A binder for this site on a DUF1579 domain-containing protein from Actinomycetota has to suit two kinds of chemistry at once. Exposed phenylalanines offer nonpolar surface, while nearby arginines, acidic side chains and backbone groups need polar partners to replace the water they lose. Every structure and binding outcome here comes from computational prediction, and none has been measured.

Target sequence: MTTNPALQPLEFLVGDWEMDLFNAEFLPDPETRVRGSATFAWVEQGAALVMRQGDNATWIIGRDDSADDFHVLYSDDRGVSRVYRMTFDGHRWTLQRNTAEFSQRFEATIGTEGTTIEGRWEKSFDAGENWQHDFNINYTKTTP

Starting binder: MFEKILKAYRDKTHGEALPISYKEFEEIVEEKKEEIETEEELEEFLEENLGEGFARFLMKFVRR

Predicted starting complex, target first:
Amino acid sequence: MTTNPALQPLEFLVGDWEMDLFNAEFLPDPETRVRGSATFAWVEQGAALVMRQGDNATWIIGRDDSADDFHVLYSDDRGVSRVYRMTFDGHRWTLQRNTAEFSQRFEATIGTEGTTIEGRWEKSFDAGENWQHDFNINYTKTTP
Amino acid sequence: MFEKILKAYRDKTHGEALPISYKEFEEIVEEKKEEIETEEELEEFLEENLGEGFARFLMKFVRR
């Protein structure tokens, strides 16, 4: 049992994952894959879940005891710091950040064995009035 | 002009959706900024290093 019980459903994420990015605007065709890696691990025995993406980005995932949804603090080596709202219902995994100038949303489907995730990021430059595709990203677990 | 482009590369993108790292981009901008004088030259520079689509995207933040 995680020390924050709200995080227990995220246990399937713990471990190492291979990431495949595709359909991004800078890629030449839909068959091209950019490979990356991510590792998810508990802190404080499950008070929060931390994801390290390669060696240049971090997500800190938690749920405030007064909130219904998870929050994610994202940071990377560009000096970016962003807060997303996150939901997870066992099948769908979403993140969203709404701002006036650059909004982002992510939607993914979890495979039935919990070892694959098929996701898509979208972006908006008009406060969520219009959304456009950003890229696809799939996760495949490399540790049991 | 270049400050706007670097800011957009950082602030208006997902970090995974960058053709080259921010540090790499910052370095090539620093190398070329004295040689580029017009928006047309800037767009060509961006196209050569980042691709046409991404260059067009970034130019929106220069042209406002």

The 64-residue binder meets the target mainly through its first helix, the loop that follows, and its fourth helix. Each round is compared with the parent, the best design so far.

## Round 1: position 12

Mutating K to Y at position 12, in the first helix, increases predicted affinity. The lysine forms a salt bridge with target E101, whereas the tyrosine lies against target F102 and F125. Burying a ring among aromatic neighbors may be worth more than an exposed ion pair, although the binder also shifts and other contacts rearrange. This design becomes the parent.

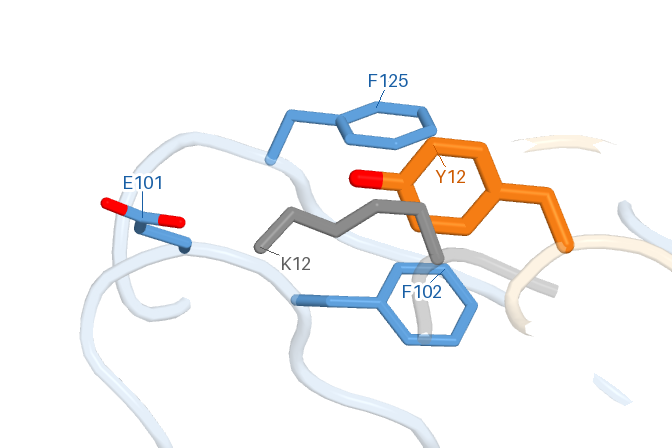
K to Y at position 12 near target E101, F102 and F125, with the old side chain gray, the new one orange and target residues blue. In every panel, a dashed line is a polar contact in that particular model; some don't hold up in repeat predictions, and the text doesn't count them.

## Round 2: the loop and position 54

Four mutations arrive together: H to P at position 14, G to P at 15, L to Q at 18 and F to H at 54. The result is predicted to bind more tightly.

In the binder's loop, P14 keeps the histidine's contact with target F135 and trades those with L21 and Q53 for F26. P15 rests on target D76 and R78, which the glycine only grazes, and Q18 stays against R78. In the fourth helix, H54 adds a hydrogen bond to the backbone of target F26. Prolines may stiffen the loop in a useful shape, but no single mutation can take the credit. All four carry forward.

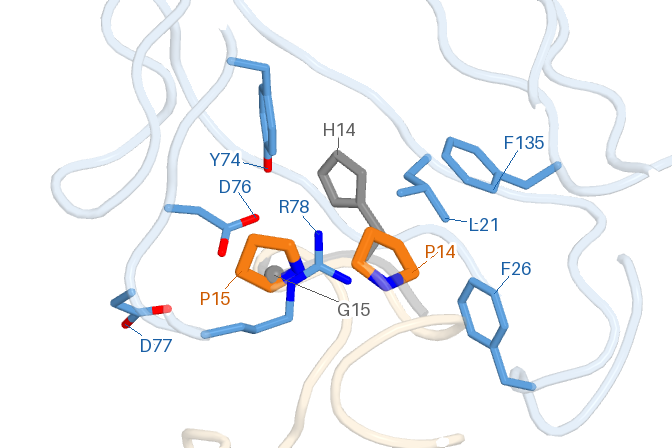
H to P at position 14 and G to P at 15, with target F26, D76, R78 and F135.

## Round 3: position 18

Changing Q to R at position 18 brings a large predicted loss. The loop residue still touches target R78, but now sets one positive charge beside another. Repulsion is the likely cause, since uncharged leucine and glutamine are both accommodated here.

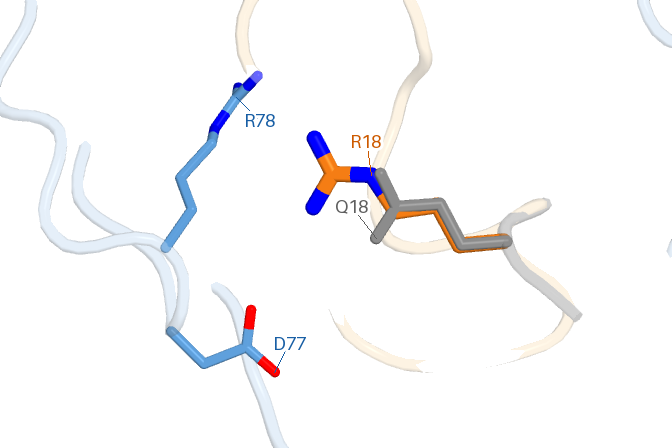
Q to R at position 18, beside target D77 and R78.

## Round 4: positions 7, 10, 12 and 61

Combining K to R at position 7, R to I at 10, Y to I at 12 and F to Y at 61 is expected to hurt badly. No reliable bound arrangement emerges. The parent's R10 hydrogen-bonds to the backbone of target R78 and G79, which an isoleucine side chain cannot do, and the ring at 12 is gone too. The blame cannot be apportioned.

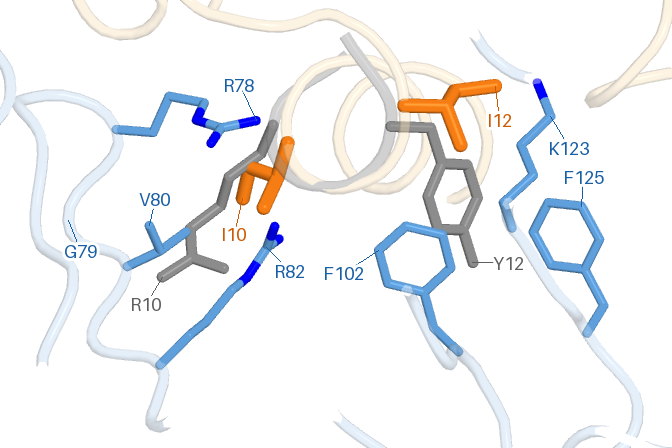
Y to I at position 12 and R to I at 10, with target R78, G79, V80, F102 and F125.

## Round 5: position 54

Reverting H to F at position 54 leaves predicted affinity about the same, and the parent stays. The histidine's extra hydrogen bond disappears, but the backbone-to-backbone bond and packing with target F26 persist. Histidine therefore seems to contribute little to the gain in round 2.

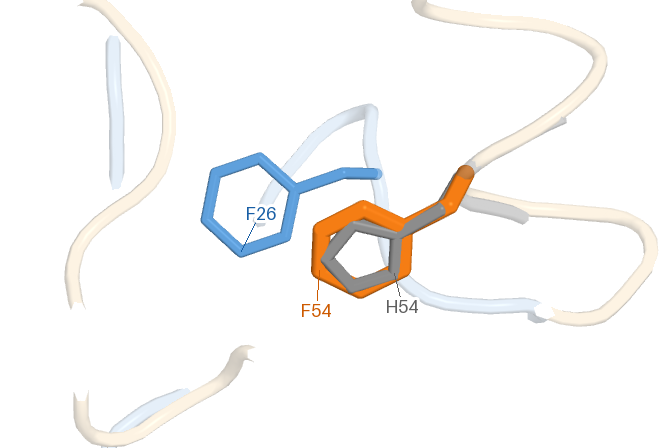
H to F at position 54, next to target F26.

## Round 6: positions 10, 16, 54 and 56

With R to F at position 10, E to Q at 16, H to D at 54 and R to F at 56, predicted affinity decreases sharply. The binder cannot be placed with confidence. In the parent, E16 touches target M19 and hydrogen-bonds to Q53, while R56 only skims target L27 and P28. Losing the binder's R10 or putting a charge against target F26 could matter, but neither is isolated.

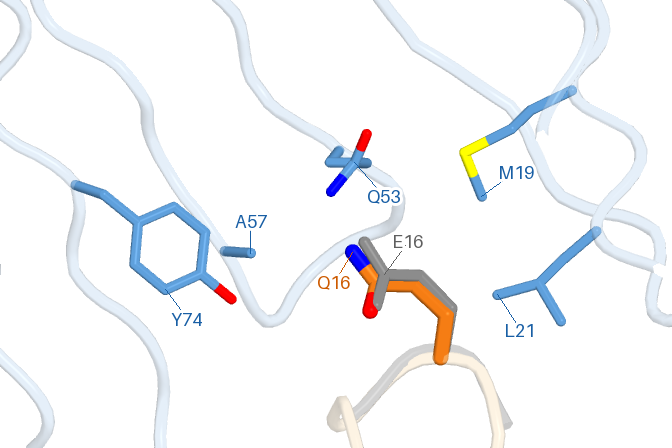
E to Q at position 16, with target M19, L21 and Q53.

## Round 7: positions 11, 12, 22 and 57

The set of D to E at position 11, Y to F at 12, Y to D at 22 and F to L at 57 is predicted to bind far more weakly. Its position on the target is uncertain. The first two changes are conservative, while the others remove rings that lie against the target: Y22, in the second helix, on R78, and F57, in the fourth, on E25 and F26.

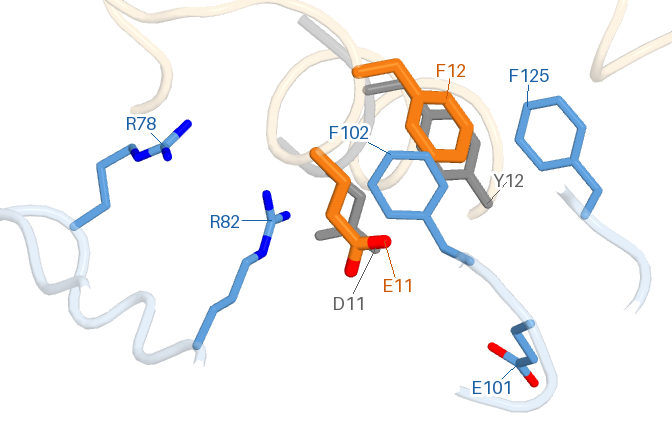
Y to F at position 12 and D to E at 11, with target R82, F102 and F125.

## Round 8: positions 12, 53, 57 and 60

Mutating Y to W at position 12, G to M at 53, F to M at 57 and K to E at 60 gives a large predicted loss, with no dependable model of the complex. The parent's K60 forms a salt bridge with target E25, which glutamate would probably repel. Added bulk at 12 or 53 may also crowd the interface.

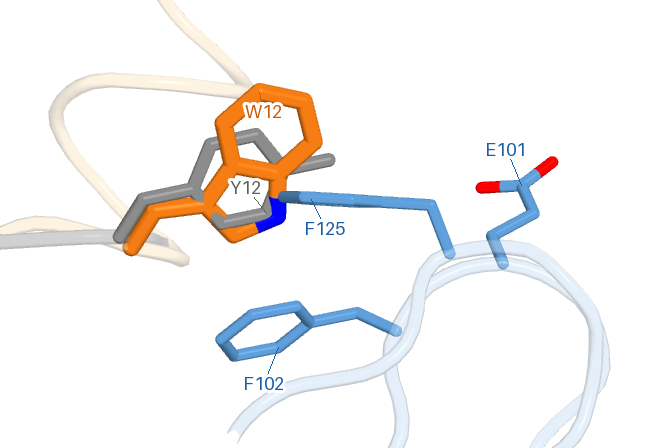
Y to W at position 12, near target E101, F102 and F125.

## Round 9: position 11

On its own, D to E at position 11 is predicted to be neutral and is not kept. Both residues make a backbone hydrogen bond with target R82, which plausibly explains why side-chain length matters little. This mutation alone does not account for round 7.

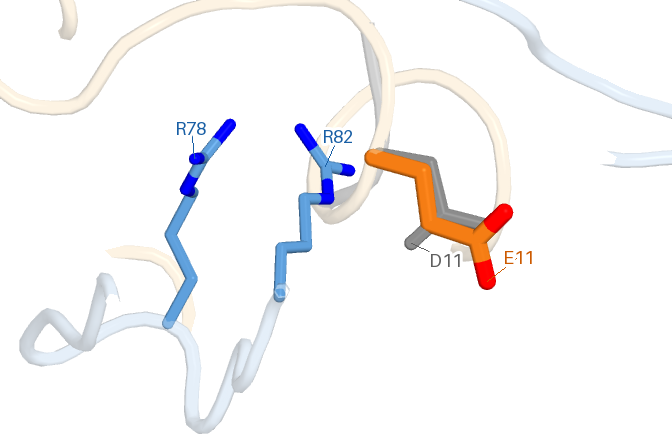
D to E at position 11, with target R78 and R82.

## Round 10: positions 7, 10, 12 and 56

Predicted affinity falls steeply with K to Y at position 7, R to L at 10, Y to N at 12 and R to K at 56. No convincing complex results. The first helix gives up the side chains that pair with target E101, reach the backbone of G79 and cover F102, so the damage may be cumulative.

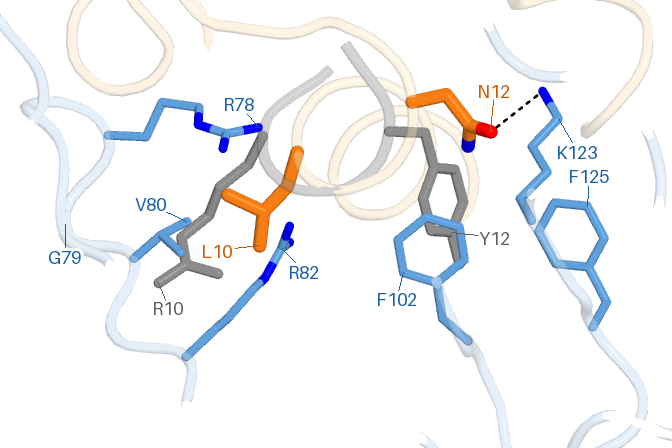
R to L at position 10 and Y to N at 12, with target R78, G79, V80, F102 and F125.

## Round 11: positions 11, 14, 16 and 53

Together, D to E at position 11, P to S at 14, E to P at 16 and G to A at 53 are expected to hurt. The binder's E11 and S14 keep their predecessors' partners. P16 touches target M19 and L21 but loses the hydrogen bond to Q53. A53 presses on target L27 and P28, and the backbone bond between binder H54 and target F26 disappears, perhaps because the added methyl nudges the helix away.

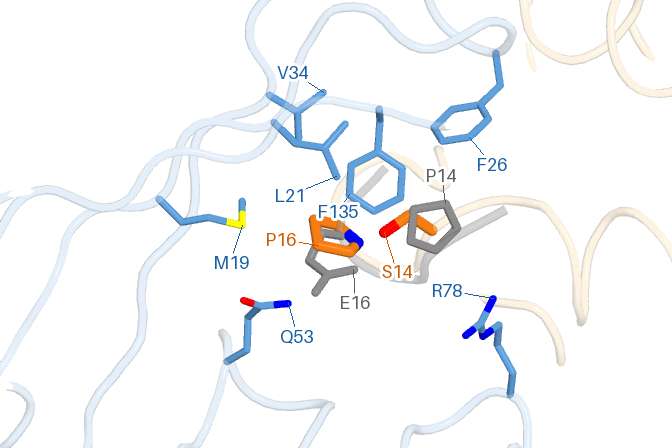
E to P at position 16 and P to S at 14, with target M19, L21, F26, Q53 and F135.

## Round 12: position 54

Swapping H to M at position 54 makes no appreciable difference to predicted binding, so the parent stands. Methionine preserves both the backbone bond and the packing with target F26. A sizable uncharged side chain seems sufficient, with or without a ring.

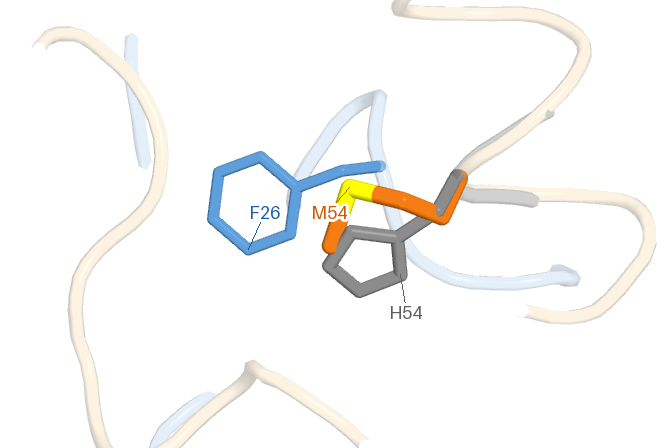
H to M at position 54, next to target F26.

## Round 13: position 14

Taken alone, P to S at position 14 decreases predicted affinity. Proline touches target F26 and F135, but serine here reaches only F26. Elsewhere, binder D11 gains a salt bridge to target R82 and binder K7 loses its own to E101. Serine keeps both phenylalanine contacts in round 11, so proline's advantage may lie in rigidity as well as nonpolar surface.

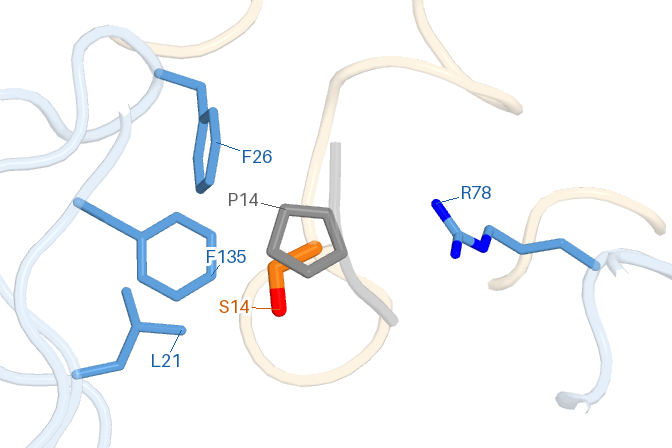
P to S at position 14, with target F26 and F135.

## Round 14: position 61

After F to M at position 61, predicted affinity holds roughly steady, and the parent is retained. Methionine takes over the fourth helix's contact with target F125, suggesting that nonpolar bulk is enough. The binder's R10 loses several contacts around target R78 to V80 without evident cost.

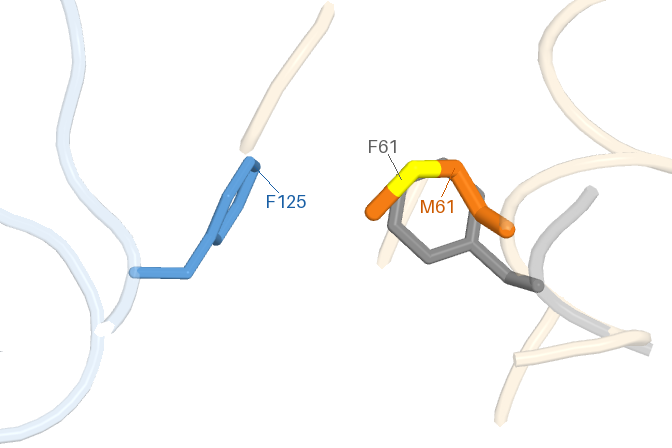
F to M at position 61, against target F125.

## Round 15: position 10

The mutation R to E at position 10 yields a predicted loss. The main-chain hydrogen bond with target R78 survives, but the side chain no longer bonds to the backbone of R78 and G79 or lies on V80. Similar losses are tolerated in round 14, so the negative charge may itself be unwelcome beside backbone carbonyls.

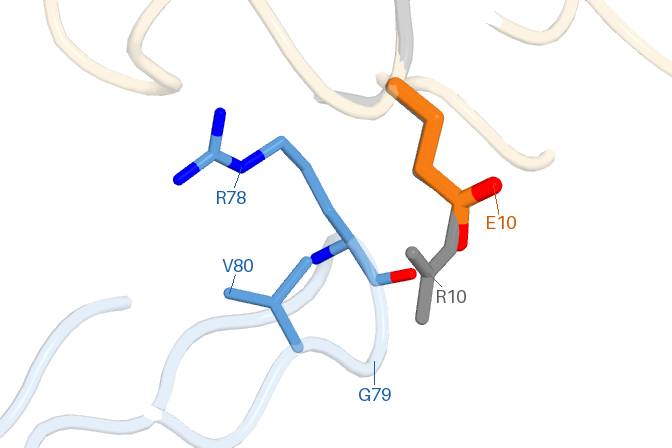
R to E at position 10, with target R78, G79 and V80.

## Round 16: position 57

A binder with F to R at position 57 is predicted to bind more weakly. Arginine stays against target E25, without a salt bridge, and leaves F26. The binder's T13 and P14 also lose touch with that ring, and H54 loses its backbone bond to it. F57 appears to help hold this whole cluster together.

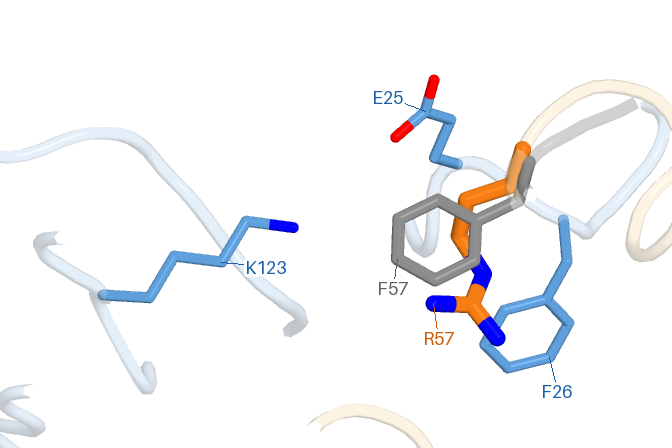
F to R at position 57, with target E25 and F26.

## Round 17: position 10

Changing R to D at position 10 is expected to hurt greatly. Like glutamate, aspartate keeps only the main-chain bond with target R78, and this time binder F61 also parts from target F125. The shorter side chain may hold its charge closer to the target's backbone, though the contacts do not fully explain the larger loss.

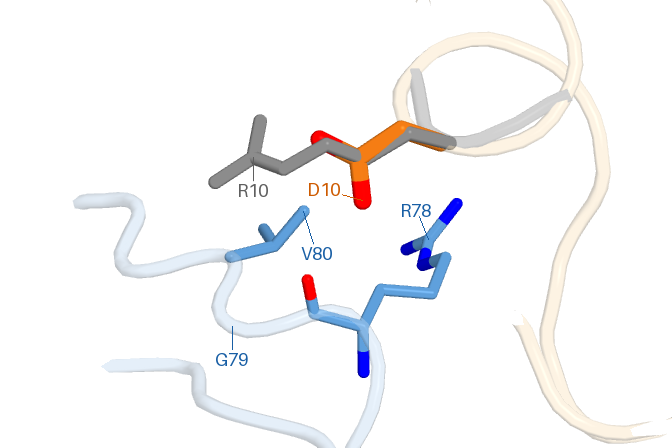
R to D at position 10, with target R78, G79 and V80.

## Round 18: positions 7, 14, 22 and 57

Introducing K to Q at position 7, P to G at 14, Y to T at 22 and F to Y at 57 causes a large predicted loss. The bound geometry is unresolved. A looser loop, a missing charge opposite target E101, less cover for target R78 and a new hydroxyl near target F26 could each contribute.

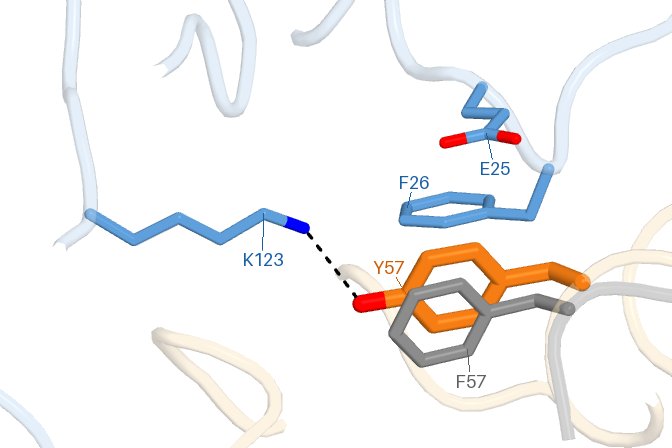
F to Y at position 57, with target E25, F26 and K123.

## Round 19: position 7

Predicted affinity decreases with K to F at position 7. The lysine's salt bridge to target E101 is lost, and phenylalanine finds no lasting partner. Unlike position 12, this part of the first helix seems to offer a ring nothing in exchange for the charge.

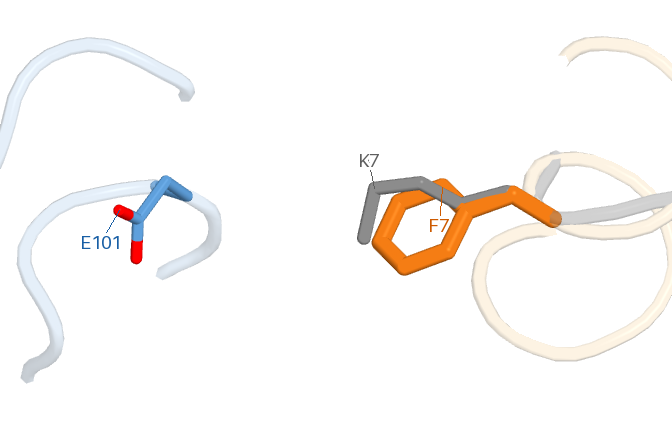
K to F at position 7, near target E101.

## What the target wants

The best design is the one from round 2, carrying Y12, P14, P15, Q18 and H54. It has a confidently modelled interface and is predicted to bind far more tightly than the start.

Final binder: MFEKILKAYRDYTPPEAQPISYKEFEEIVEEKKEEIETEEELEEFLEENLGEGHARFLMKFVRR

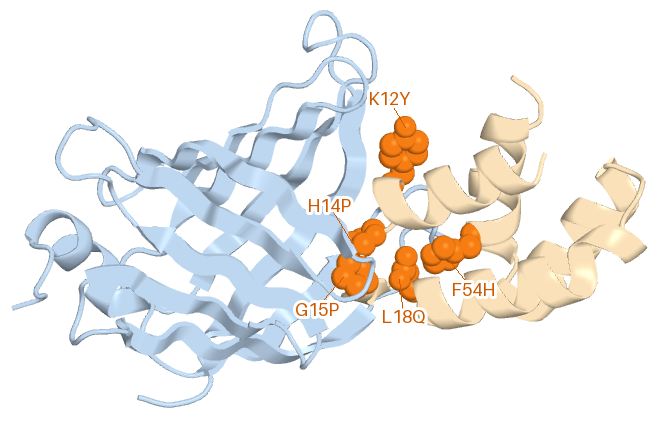
The final complex, target pale blue and binder pale orange, with side chains that differ from the start as orange spheres.

The predictions favor covering the target's phenylalanines: tyrosine at binder position 12 against F102 and F125, proline at 14 against F26 and F135, and phenylalanine at 57 against F26. Binder positions 54 and 61 are more permissive, with phenylalanine or methionine serving at both and histidine also at 54.

Around these, they favor lysine at 7 for target E101, arginine at 10 for the backbone of target R78 and G79, and an uncharged residue at 18. Either acid suits position 11. The binder's P15, E16, Y22 and K60 also make contacts, but are never tested singly.

The changes to avoid, by these predictions, are an acid at 10, arginine at 18 or 57, serine at 14 and phenylalanine at 7.